# Reading an antibody interface on an excisionase family protein

The surface this antibody covers is a patch of helices and adjoining loops, where leucine and methionine side chains lie among charged and polar ones. It belongs to the target, an excisionase family DNA binding protein from Actinomycetaceae. Every structure and outcome here comes from computation, and none has been measured.

Target sequence: MTVKKPTTTDALNLSVKKFALMCDMSESTVRSLIDRGELRGIRIGTVVRIPVSEFKRLGLDSPTVREVA

Starting antibody Fv: VH: QVQLVQSGGEVKKPGASVKVSCKASGYSLLDDLLSWVRQAPGQGLEWMGWIDAEEDLINYEQKFQGRVTMTTDTSTGTAYMELRSLTSDDTAVYYCARISFIGDGDDDSRNFDVWGQGTTVTVSS VL: DIQLTQSPDSLAVSLGERATINCKSSQSLYFKLDKKNYLAWYQQKPGQPPKLLIYWASTRASGVPDRFSGSGSGTDFTLTISSLQAEDVAVYYCQQDRRYPKTFGGGTKVDIK

Binder residues carry HC for the heavy chain or LC for the light chain, and unlabelled residues belong to the target. Numbering is sequential along each chain. Each round mutates the current lead, initially the starting design, and is compared with it.

## Round 1: HC L33M

Would you expect HC L33M, in CDR-H1, to loosen the binder's hold?

Prediction: Yes, greatly. HC Leu33 rests against Leu21 and Met22 on a target helix, and with methionine there is no reliable bound structure. Both side chains are hydrophobic, so leucine's compact, branched shape may be what matters. The lead keeps it.

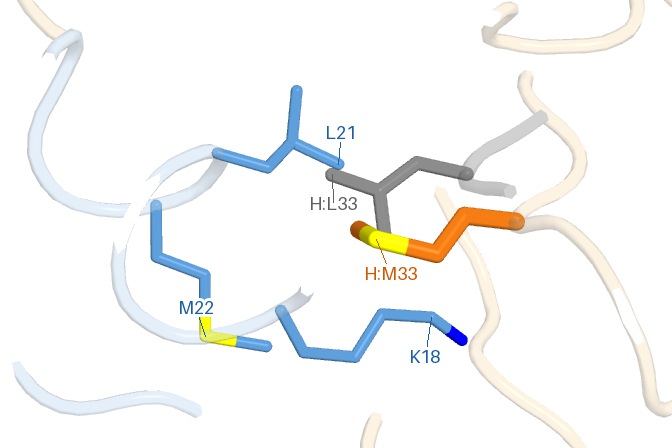
HC L33M beside Lys18, Leu21 and Met22, with the old side chain gray, the new one orange and target residues blue. Dashes in these pictures mark polar contacts in a single prediction; the text goes by what most predictions agree on, which may be fewer bonds.

## Round 2: HC W50T

Suppose HC W50T were present in CDR-H2. Would this be a poorer binder?

Prediction: Yes, a far poorer one. HC Trp50 lies against Met22 and Pro63, while the threonine variant cannot be placed with confidence. A small side chain probably leaves bare the nonpolar surface that the broad indole ring covers. Tryptophan stays.

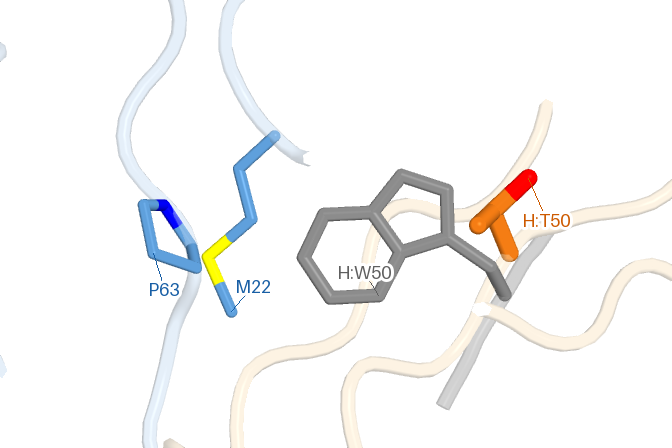
HC W50T near Met22 and Pro63, with the variant laid onto the earlier design's pose.

## Round 3: HC L57Y and LC Y100N

Do HC L57Y and LC Y100N together weaken or strengthen binding?

Prediction: They weaken it sharply. HC Leu57 nestles among Leu12, Pro63 and Val65. In CDR-L3, LC Tyr100 touches Asp61 and hydrogen bonds to the Met22 backbone. The variant's pose is uncertain. Crowding by the new tyrosine or loss of the old ring could be responsible, and neither mutation is kept.

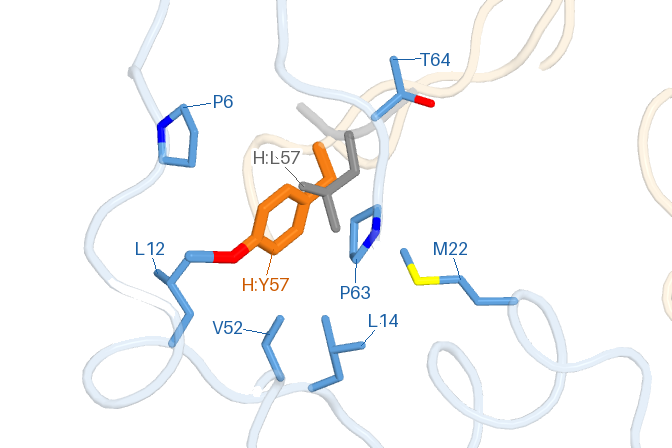
HC L57Y among target residues including Leu12, Leu14, Met22 and Pro63.

## Round 4: HC E55Y

Does HC E55Y, in CDR-H2, give the target a stronger partner?

Prediction: Yes, a much stronger one. HC Glu55 forms a salt bridge with Arg49. Tyrosine gives that up to lie against Leu14 and Lys18 and hydrogen bond to the Ser15 backbone. Covering nonpolar surface while satisfying a backbone group appears to be worth more than the charge pair. This variant becomes the current lead.

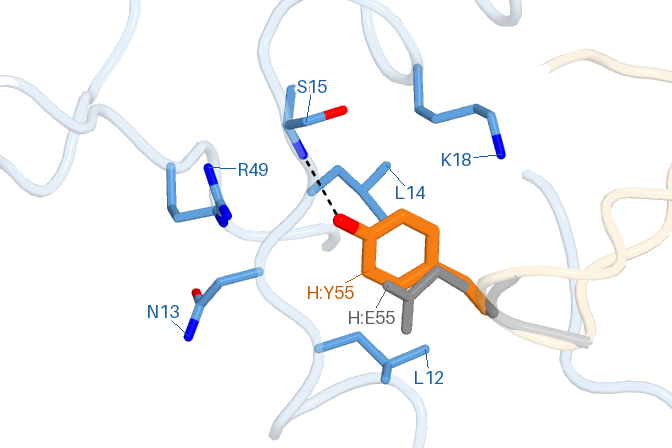
HC E55Y with Leu14, Ser15, Lys18 and Arg49.

## Round 5: HC I99L and LC D34E

Is binding enhanced by combining HC I99L with LC D34E?

Prediction: Yes, enhanced. HC position 99 only grazes Leu21 with either side chain. In CDR-L1, LC Asp34 scarcely reaches Ser26 and Thr29, whereas the longer glutamate contacts Met25 and Thr29 and hydrogen bonds to Ser26, Thr29 and the Ser26 backbone.

Elsewhere, HC Phe101 trades Glu27 for Met25, HC Arg110 gains a hydrogen bond to the Met22 backbone, and LC Lys102 loses its salt bridge with Asp24. Glutamate's reach is a plausible explanation, but neither mutation is tested alone. Both enter the lead.

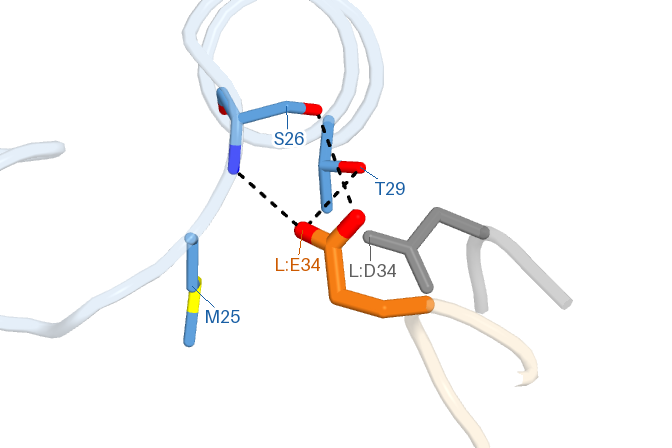
LC D34E beside Met25, Ser26 and Thr29.

## Round 6: HC D32L and HC L57M

Is the pairing of HC D32L and HC L57M harmful or helpful to the complex?

Prediction: Harmful. HC Asp32 forms a salt bridge with Lys17, while leucine merely brushes Lys18 and Leu21. HC Met57 keeps Met22 and Val65 and reaches Val52, but loses Leu12 and Pro63. The backbone hydrogen bond from HC Asp31 to Lys17 also goes. Either the missing charge or the altered fit could explain the decline, and the lead is unchanged.

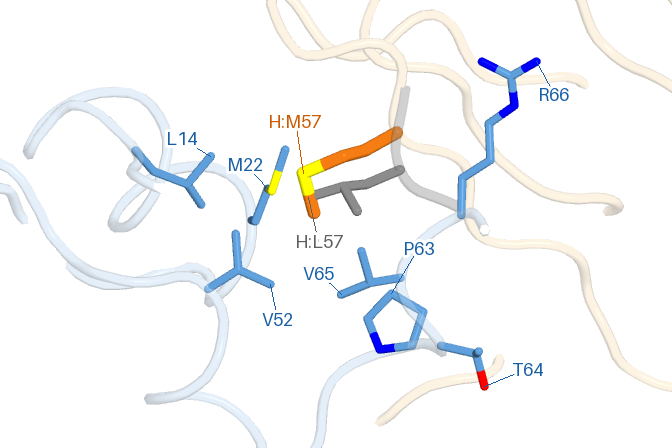
HC L57M near Met22, Val52, Pro63 and Val65.

## Round 7: HC D108S and LC Y100F

Would you expect HC D108S with LC Y100F to loosen the hold?

Prediction: No, the hold is about the same. HC Asp108, in CDR-H3, hardly meets Ser26, and serine makes no lasting contact. LC Phe100 still touches Asp61 but lacks the hydroxyl that bonds to the Met22 backbone. That bond seems dispensable, unless the mutations offset each other. Neither is adopted.

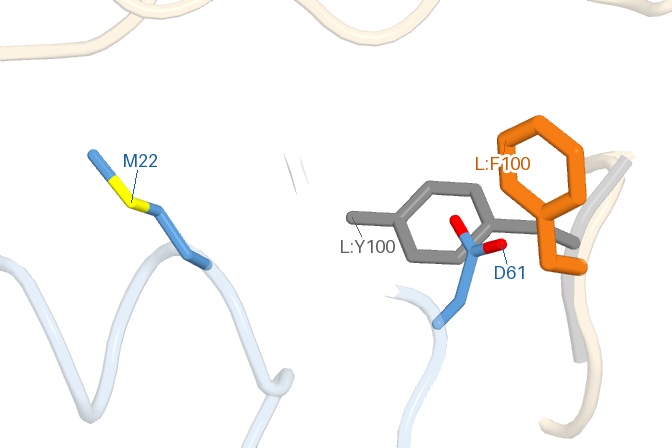
LC Y100F with Met22 and Asp61.

## Round 8: HC D108P

Suppose HC D108P were present. Would this be a poorer binder?

Prediction: No, about as good as before. Proline gives up the faint contact with Ser26, and LC Tyr100 loses its hydrogen bond to Met22. Tolerance of so restrictive a residue suggests that HC position 108 contributes little. The lead retains aspartate.

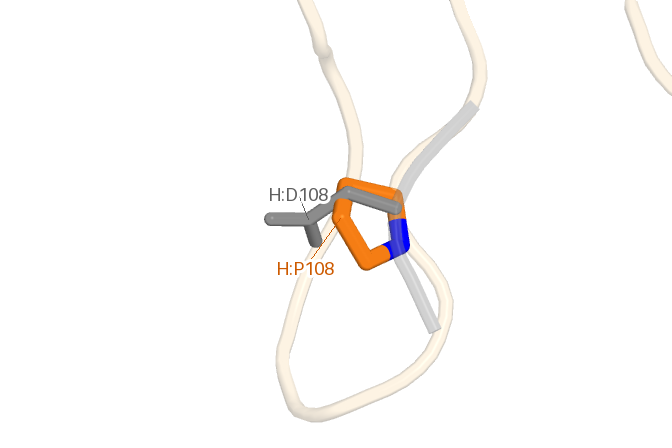
HC D108P, with no target residue close enough to be drawn.

## Round 9: LC Y38F

Does LC Y38F, in CDR-L1, weaken or strengthen binding?

Prediction: Neither; it is steady. LC Tyr38 leans on Asp24 and hydrogen bonds to its backbone. Phenylalanine keeps the ring contact without the bond, and HC Arg110 loses its bond to the Met22 backbone. The hydroxyl appears to add little, and the lead stays as it is.

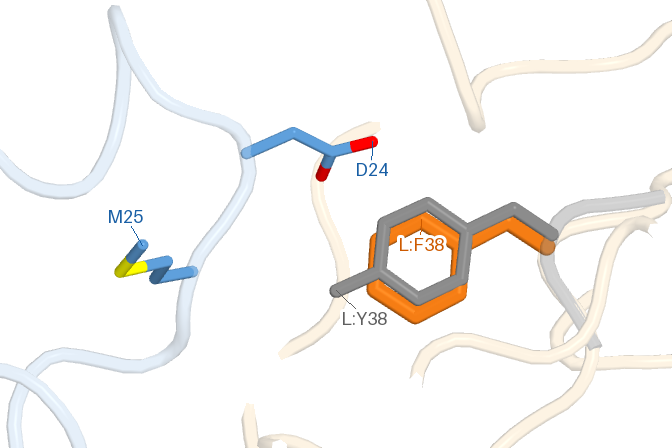
LC Y38F beside Asp24 and Met25.

## Round 10: HC I58Y

Does HC I58Y, in CDR-H2, offer the target a stronger partner?

Prediction: Yes, a stronger one. Isoleucine and tyrosine both form a backbone-to-backbone hydrogen bond with Thr64 and sit against Thr64 and Arg66, so the direct contacts alone do not explain the gain.

Nearby, HC Leu57 reaches Leu14 and the backbone of framework residue HC Met70 bonds to Arg66. HC Thr71 loses Arg66, and HC Arg110 loses its bond to Met22. A flat ring may support the arginine better and help the loop settle. HC Tyr58 joins the lead.

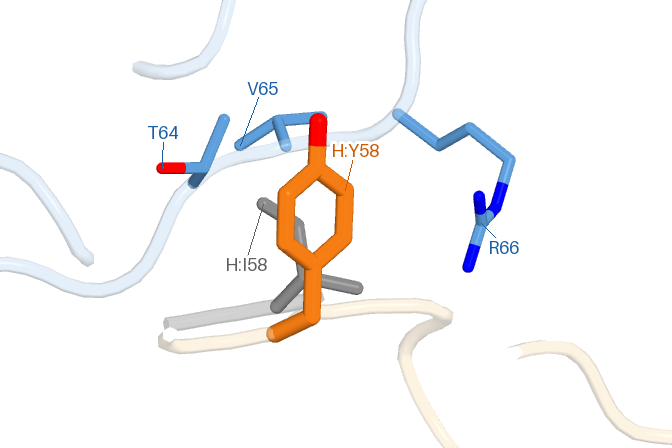
HC I58Y alongside Thr64, Val65 and Arg66.

## Round 11: HC Y58K

Is binding enhanced by the HC Y58K variant?

Prediction: No, diminished. Lysine only skims Pro63 and Thr64, losing tyrosine's backbone bond to Thr64 and its contact with Arg66. The links from HC Asp56 and HC Met70 to Arg66 suffer too, and HC Asn59 no longer bonds to Asp61. A flexible, positive side chain probably makes a poor neighbour for the arginine. Tyrosine stays.

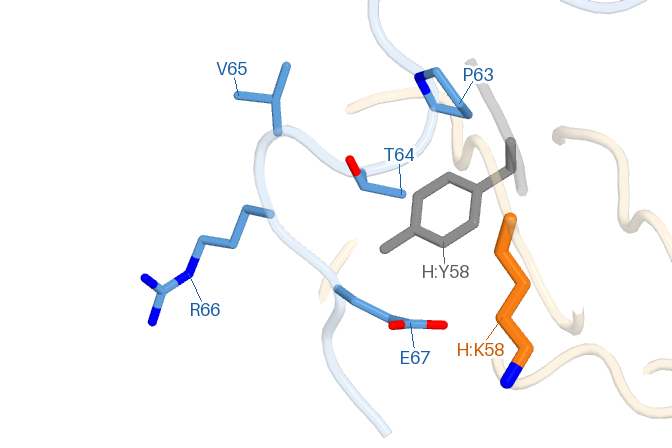
HC Y58K near Pro63, Thr64 and Arg66.

## Round 12: HC Y55E and HC Y58I

Is restoring the starting residues with HC Y55E and HC Y58I harmful or helpful?

Prediction: Harmful. HC Glu55 recovers the Arg49 salt bridge but gives up tyrosine's contacts with Leu12, Leu14, Ser15 and Lys18. HC Ile58 keeps the backbone bond to Thr64 but no longer nestles against it, and HC Leu57 loses Leu14 and Met22. This agrees with rounds 4 and 10, where each tyrosine is favored separately. The lead keeps both.

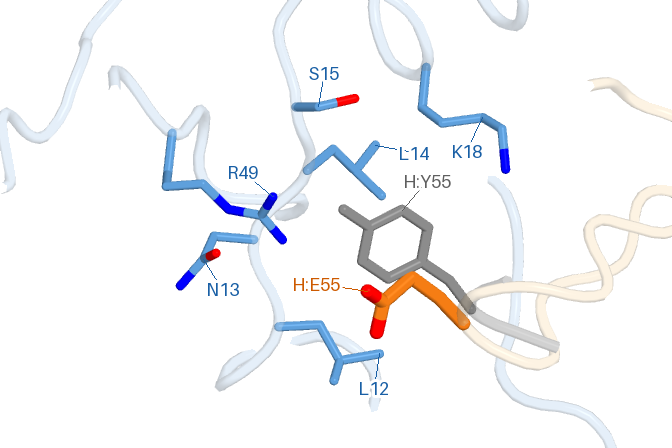
HC Y55E with Leu12, Leu14, Ser15, Lys18 and Arg49.

## Round 13: HC Y58F

Would you expect HC Y58F to loosen the hold?

Prediction: No, it is essentially unchanged. Phenylalanine preserves the backbone bond to Thr64 and the contacts with Thr64 and Arg66. Taken with the isoleucine and lysine results, this points to the aromatic ring as the useful feature. The lead remains the tyrosine version.

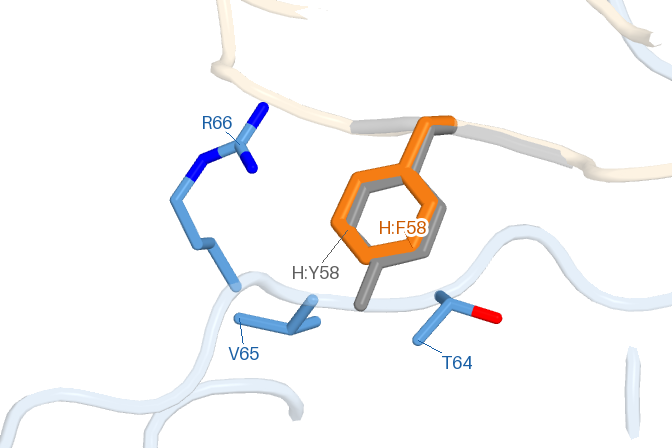
HC Y58F alongside Thr64, Val65 and Arg66.

## Round 14: HC D31P and HC D56Q

Suppose HC D31P and HC D56Q were both present. Would this be a poorer binder?

Prediction: Yes, a poorer one. HC Pro31 keeps the backbone hydrogen bond to Lys17. HC Gln56 keeps the backbone pairing with Arg66 but loses aspartate's salt bridge and close fit against it. HC Tyr60 gains a bond to Arg66, while HC Leu57 loses Leu12. The missing charge is a likely cause, though proline may contribute. Neither mutation is kept.

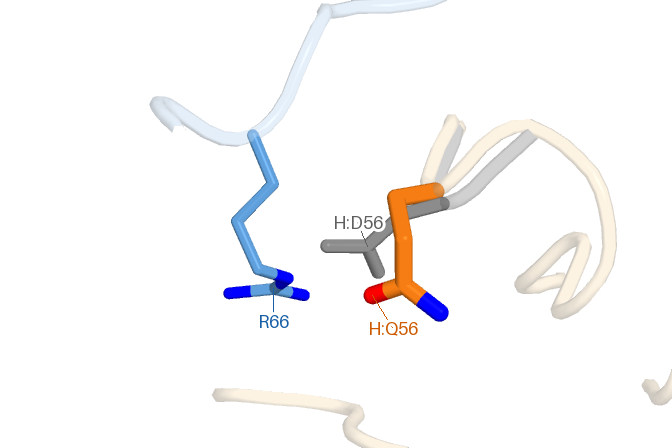
HC D56Q beside Arg66.

## Round 15: HC D52R

Does HC D52R, in CDR-H2, weaken or strengthen binding?

Prediction: It weakens it greatly. HC Asp52 fits against Lys18 and Met22 and forms a salt bridge with Lys18. With arginine, no dependable bound arrangement emerges. A bulky positive group presumably both crowds the site and repels the lysine. Aspartate stays.

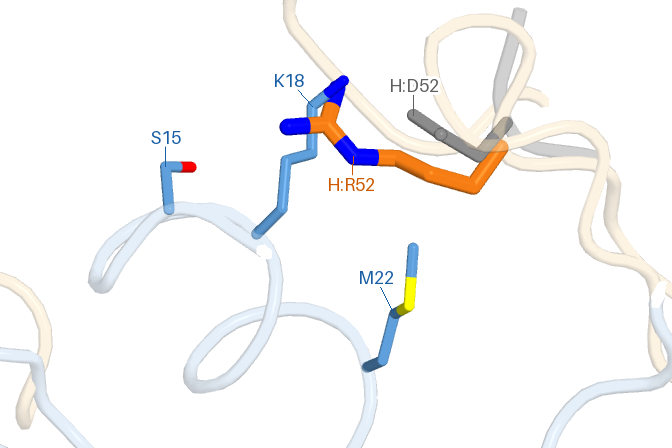
HC D52R near Ser15, Lys18 and Met22, with the variant laid onto the earlier design's pose.

## What this target wants from a binder

The best design is the lead from round 10, carrying HC E55Y, HC I58Y, HC I99L and LC D34E. It is predicted to bind far better than the start, with a confidently modelled interface.

Final sequence: VH: QVQLVQSGGEVKKPGASVKVSCKASGYSLLDDLLSWVRQAPGQGLEWMGWIDAEYDLYNYEQKFQGRVTMTTDTSTGTAYMELRSLTSDDTAVYYCARLSFIGDGDDDSRNFDVWGQGTTVTVSS VL: DIQLTQSPDSLAVSLGERATINCKSSQSLYFKLEKKNYLAWYQQKPGQPPKLLIYWASTRASGVPDRFSGSGSGTDFTLTISSLQAEDVAVYYCQQDRRYPKTFGGGTKVDIK

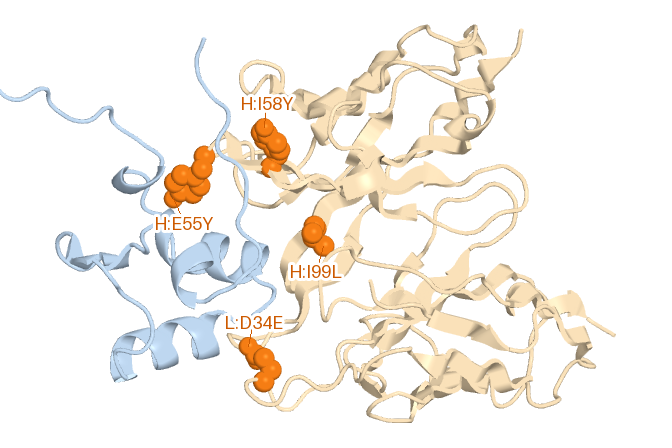
The final complex, with the target pale blue, the binder pale orange and side chains that differ from the start shown as orange spheres.

The predictions favor well-fitted hydrophobic cover around Leu21, Met22 and Pro63, supplied by HC Leu33, HC Trp50 and probably HC Leu57. They favor tyrosine at HC 55, against Leu12, Leu14 and Lys18, and either tyrosine or phenylalanine at HC 58, beside Thr64 and Arg66.

Acidic side chains appear to suit the target's basic ones: HC Asp52 facing Lys18 and, on evidence from paired mutations only, HC Asp32 facing Lys17 and HC Asp56 facing Arg66. LC Glu34, which reaches Ser26 and Thr29, is favored together with HC Leu99. HC position 108 and the hydroxyls of LC Tyr38 and LC Tyr100 seem to matter little.

The predictions argue against methionine at HC 33, shrinking HC Trp50 to threonine, returning to glutamate at HC 55, and placing positive charge at HC 52 or HC 58, next to the target's own lysine and arginine.